# Designing a minibinder for bacterial phosphoglycerate mutase

Target, bacterial phosphoglycerate mutase: MKTLFLIRHGENIWNREHRLGGWTDVPLTPLGRAQAAGLRPQLAGERFDAVWASDLVRAWKTAELAGFVPERVPELREIHFGRLEGRRWESLDPATQEAMMGFERFRAPGGEATLEVLERVTAFVDALPAGRHLIFSHAGVMRALLWLSGDLQIVPHTTVYVYEWPARRLVEVWRED

Starting minibinder: MFFLKKFLKAESASEAYENIRKLKKYAKEVMKYLNEEDKKVFLKEVKKVIRKLENKILSKEGV

Backbone model:
């Protein structure tokens, strides 16, 4: 059994502007860095067998500010939005918005489908050894796992989701709401 | 999403006072790991939460 502590990176500039980031290496804002540093006291009492991050700067910098030195992997990247990268959410046609909200049917032109993200993420977590894994990644990756467990939802920045694999079970969310 | 939102959960003036103390302690720890620019942005957010808690205290204690 693997216990996954899943964390979405802190706020980046394109999050503030409602733009799709994907594989574009957009950095954290000052607030995003504060969010990341805010994870330190929350995670201080926890022990992890390994720490992983997407190789996109916003994710691995969040891990570093949270007090960890992650192994950086491309398998944990956000969905590749292809030709939609940099586009504002509000500029997308309604059918594209609906597909993205529903997860299963979305494919970015020149990029990835959400089911392709699911495939690479599940292959990554299947390959992990048993134990406790701290994972810094992106909303699309976390939504893929949450979709599998029937918990599809909006994933806030720097909120810890505790998820069991291969059981595909959301155990808890550290939001206190 | 406001990441300090958990400190706003107070149903009494006593809880609001305690949450102010907890928030100040948390903020001191977090600021150890921020550069000066980021500290300013963070403190601005902390002050917003403290102000909201102070307003809850005033509203719950009456006048």

All structures and binding effects described here are computed predictions, not measurements.

## The binder's first helix and neighbouring positions

Does K6R+N35D in the binder compromise recognition of the target? No, predicted recognition improves. The starting design has no reliable placement, whereas this variant settles with R6 grazing target R175 and E176. Its positive charge may suit that glutamate, and binder D35 makes no lasting contact, but neither replacement is tested alone. Both carry forward in the current lead.

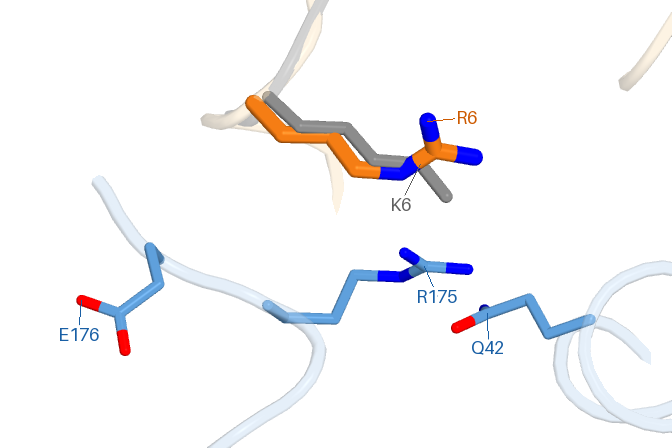
K6R near target Q42, R175 and E176, with the old side chain gray, the new one orange and target residues blue. Each close-up shows one of several predicted models, with close polar atoms joined by dashes; only those that persist from model to model count as bonds in the text.

Compared with the current lead, does F3V+R6E improve binding? No, predicted binding declines sharply. In the lead, F3 rests against target L31, A34 and Q35; the variant cannot be placed reliably. Valine offers less hydrophobic surface, and E6 may repel target E176. Neither is kept.

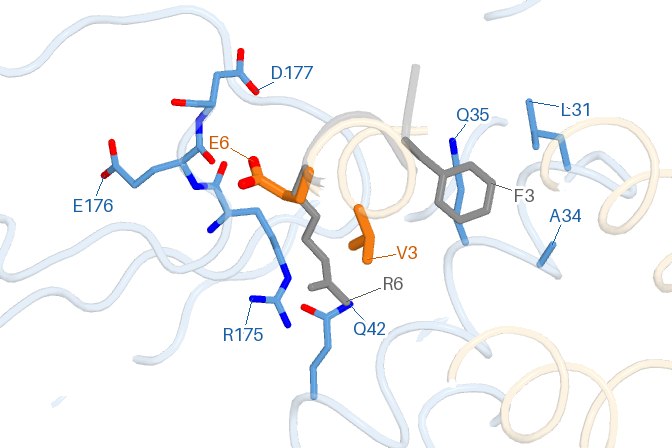
F3V+R6E overlaid on the earlier pose, with target L31, A34, Q35, R175 and E176.

Does F3V+R6L+Y26F+F42Y leave binding unchanged? No, modelled binding goes down, and the lead stays. Binder Y26 lies against target G38 and P41 and hydrogen-bonds to the G38 backbone, which a phenylalanine side chain cannot do. F42Y adds a hydroxyl to a ring that meets target A34. Any of the four replacements could contribute to the now uncertain pose.

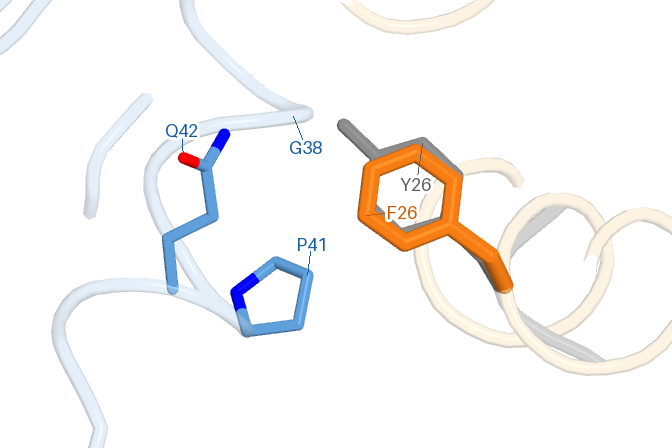
Y26F beside target G38, P41 and Q42.

## Along the target's helical surface

Does E29K+D38I weaken binding? Yes, it is predicted to, so both are dropped. In the lead, E29 touches target P41, while D38 meets target P30 and forms a salt bridge with target R33. Isoleucine cannot pair with that charge, which may help explain why no clear binding mode emerges.

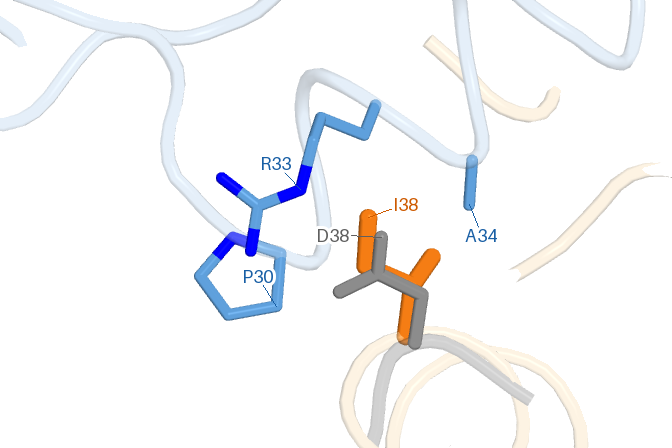
D38I overlaid on the earlier pose, with target P30, R33 and A34.

Could R6Y+V30L weaken the interaction? Yes, a weaker interaction is expected, with no dependable pose. The lead's V30 nestles against target A37, G38 and P41, where the longer leucine may not fit. R6Y also removes a positive charge near target E176. The lead is unchanged.

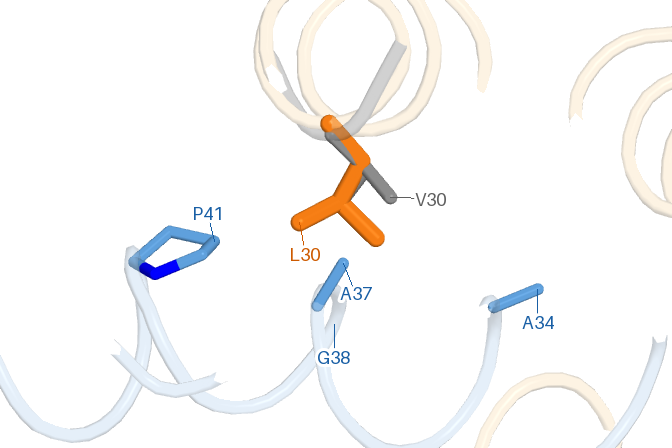
V30L overlaid on the earlier pose, with target A34, A37, G38 and P41.

Does F3S+V41F compromise recognition? Yes, predicted recognition suffers badly, and the variant is set aside. Small, polar serine is a poor substitute for the ring covering target L31, A34 and Q35. Meanwhile, phenylalanine may crowd the spot where binder V41 meets target P30 and L31. Either could account for the loss of a defined pose.

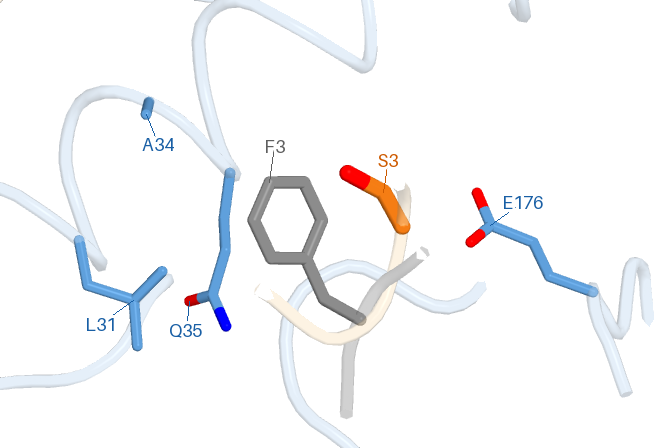
F3S with target L31, A34, Q35 and E176.

Does the F3M+E45R variant bind better than the current lead? No, computed binding falls steeply, and its placement is unresolved. The lead's F3 and E45 both touch target L31, so exchanging a ring for a flexible chain while reversing a charge may disturb the same patch twice. Neither replacement stays.

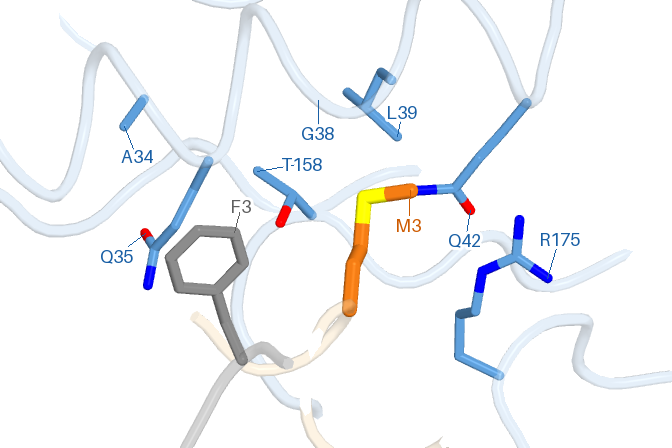
F3M overlaid on the earlier pose, with target A34, Q35, G38 and Q42.

Does D38I+E45Q leave binding unchanged? No, predicted binding drops, and the lead stands. D38I again removes the charge that pairs with target R33, and again no convincing pose results. E45Q neutralizes a side chain touching target L31 and could also contribute.

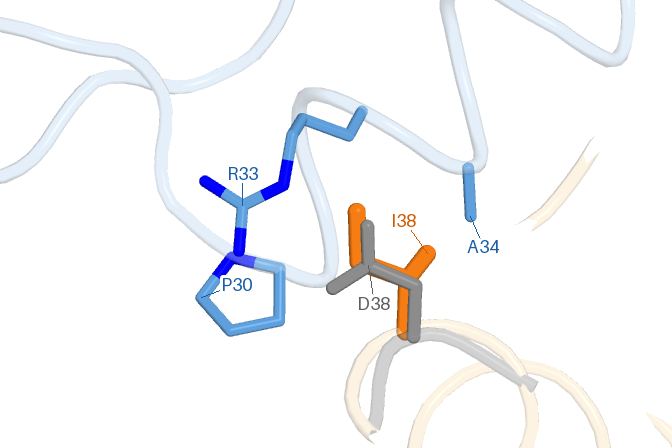
D38I on the earlier design's pose, beside target P30, R33 and A34.

## Around the target's C-terminal tail, R33 and R40

Does K9N+Y33E weaken binding? Yes, the predicted loss is large, and both are discarded. The lead's K9 hydrogen-bonds to the backbone of target D177, and its Y33 leans on target R40. Asparagine may be too short for the first contact, and glutamate lacks a ring for the second. The variant finds no settled position.

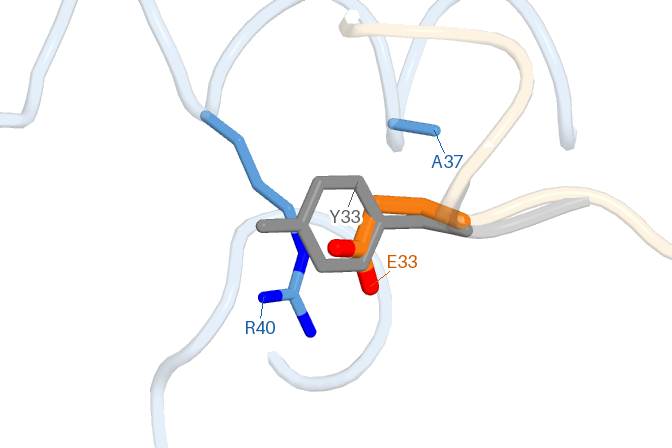
Y33E overlaid on the earlier pose, with target A37 and R40.

Could F3Y+R6E weaken the interaction? Yes, it likely does in the model, so the lead remains. Tyrosine keeps the ring that meets target L31, A34 and Q35 but adds a hydroxyl, while R6E puts a negative charge near target E176. Repulsion is plausible, though the pose is uncertain and the two effects cannot be separated.

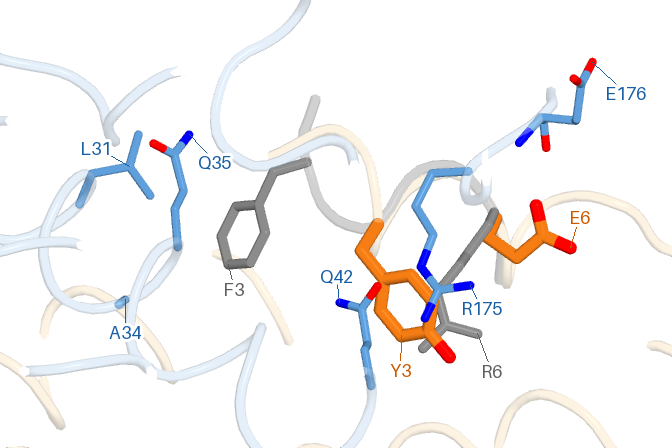
F3Y+R6E overlaid on the earlier pose, with target L31, A34, Q35, Q42 and E176.

Does F3D+R6K+K9E+D35N compromise recognition? Yes, predicted recognition is poorer, and none is retained. F3D brings charge to a largely nonpolar contact, and K9E places an acid by target D177. R6K preserves charge, and D35N reverts a residue with no lasting contact, so the new acids seem likelier reasons for the unresolved pose.

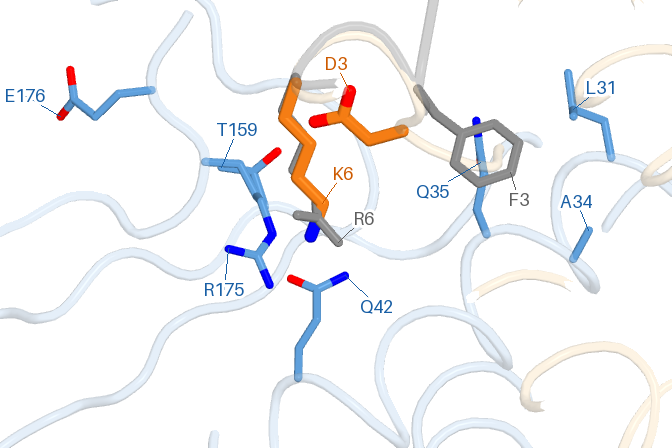
F3D+R6K overlaid on the earlier pose, with target L31, A34, Q35, R175 and E176.

Compared with the current lead, does F3Y+E29D+D38A+K47E improve binding? Yes, predicted binding improves, and all four carry forward. The contacts rearrange: binder Y3 meets target Q42 instead of L31, A34 and Q35. Binder A38 keeps the contact with target P30 but loses the salt bridge to R33. The binder's D35 and E37 now pair with that arginine, and E37 also reaches target P30.

Binder D29 no longer holds target P41, and position 47 has no stable contact before or after. Small alanine may permit a shift that isoleucine does not, but no single replacement can take the credit.

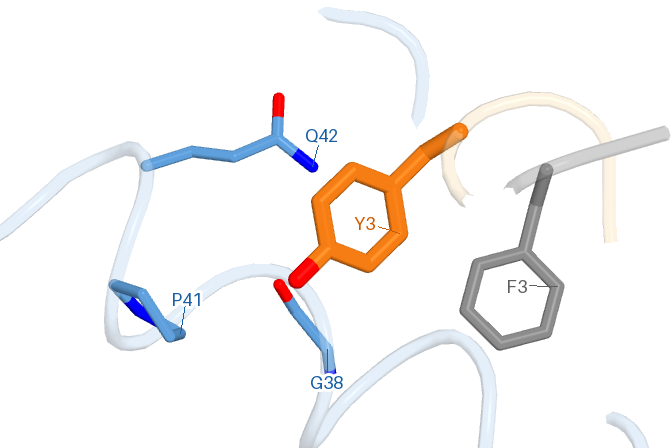
F3Y with target G38, P41 and Q42, the old binder overlaid on the new pose.

Does F2N+Y17R leave binding unchanged? No, computed binding rises greatly, making this the current lead. Binder F2 lies against target R175 and E176, whereas N2 only brushes target P156, T159 and E176. Neither Y17 nor R17 in the binder has a persistent target contact. A smaller polar residue may suit the charged tail, but the contacts do not explain so large a gain.

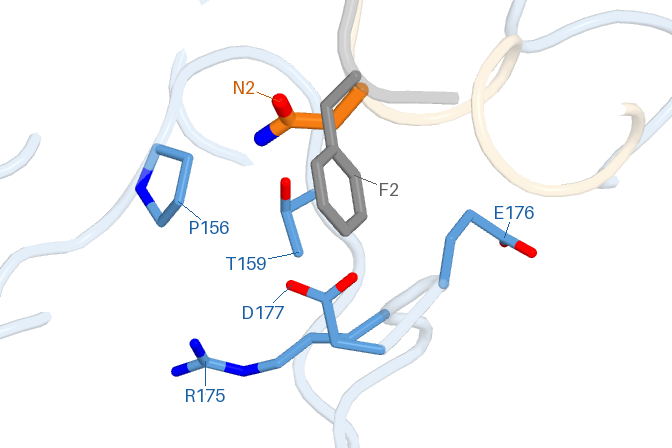
F2N with target P156, T159, R175, E176 and D177.

## In and around the binder's second helix

Does K25E+M31A weaken binding? No, predicted binding looks about the same. Neither binder position engages the target steadily, before or after, which probably explains the tolerance. The lead keeps K25 and M31.

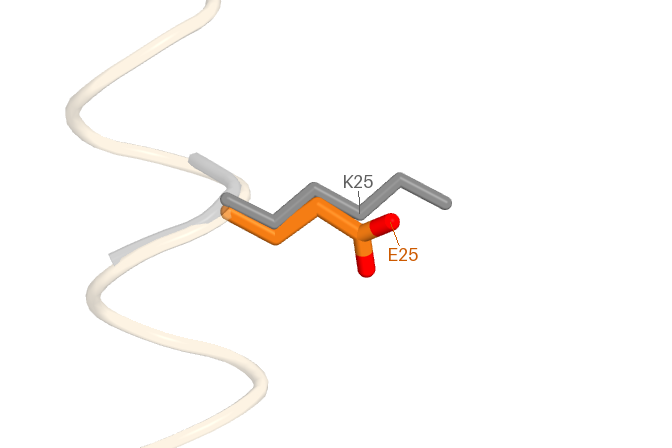
K25E, with no target residue near enough to draw.

Could K5L+Y33T weaken the interaction? Unlikely; it is expected to stay similar. Binder L5 touches target E176 as K5 does, suggesting that charge is dispensable there. T33 only skims target A37 and R40, where Y33 rests on R40, but binder D29 gains a salt bridge and a backbone hydrogen bond with that arginine, perhaps compensating. The variant is not adopted.

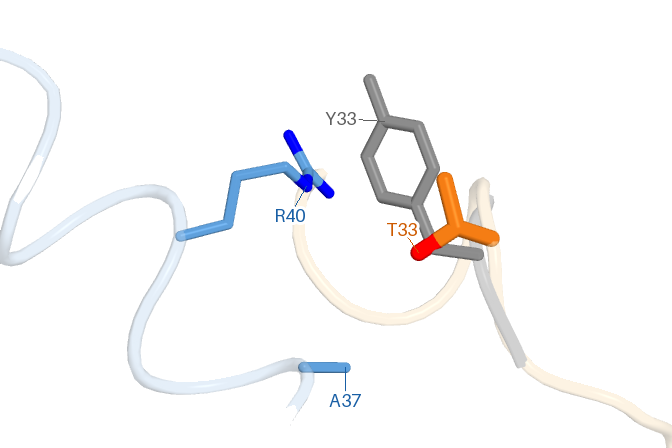
Y33T beside target A37 and R40.

Does L34E+A38F compromise recognition? Yes, modelled recognition is severely compromised, and neither is kept. The lead's L34 covers target A34 and A37, and its A38 sits against target P30. Glutamate would bury a charge against nonpolar alanines, and phenylalanine may be too bulky beside the proline. No trustworthy pose remains.

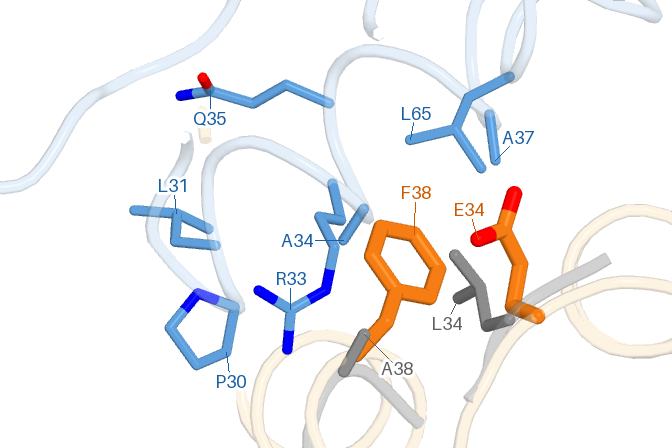
L34E+A38F overlaid on the earlier pose, with target P30, R33, A34 and A37.

## The whole interface

The best design carries F2N+F3Y+K6R+Y17R+E29D+N35D+D38A+K47E. Its interface is confidently modelled, and its predicted binding is far better than the starting design's.

Its sequence: MNYLKRFLKAESASEARENIRKLKKYAKDVMKYLDEEAKKVFLKEVEKVIRKLENKILSKEGV

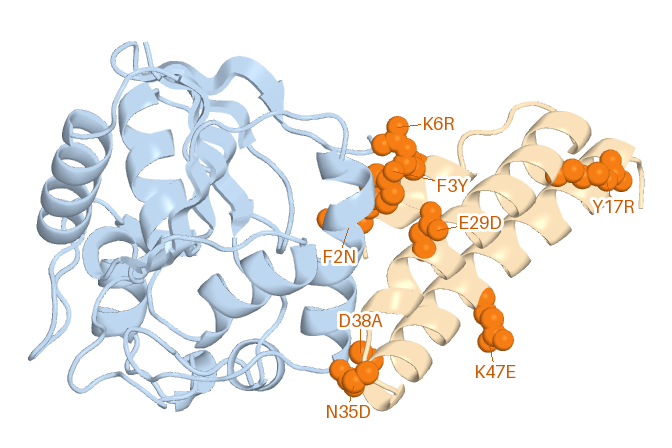
The final complex, with the target pale blue, the binder pale orange and side chains that differ from the start as orange spheres.

The predictions favor nonpolar coverage of the target's helical surface: binder V30 on target A37, G38 and P41, binder M1, L34 and F42 around target A34, and compact binder A38 and V41 by target P30. The binder's tyrosines extend this patch, with Y3 on target Q42, Y26 hydrogen-bonded to the target's G38 backbone, and Y33 on target R40, although threonine is tolerated there alongside K5L.

At the edges, they favor acidic binder residues 35 and 37 for target R33, and R6 and K9 near target E176. Small, polar N2 is favored together with R17, for reasons the contacts leave open.

They argue against acids at binder positions 6, 9 and 34, bulkier side chains at 30, 38 and 41, and losing the ring at 3 or the hydroxyl at 26. Every variant combines replacements, so each of these preferences remains an inference.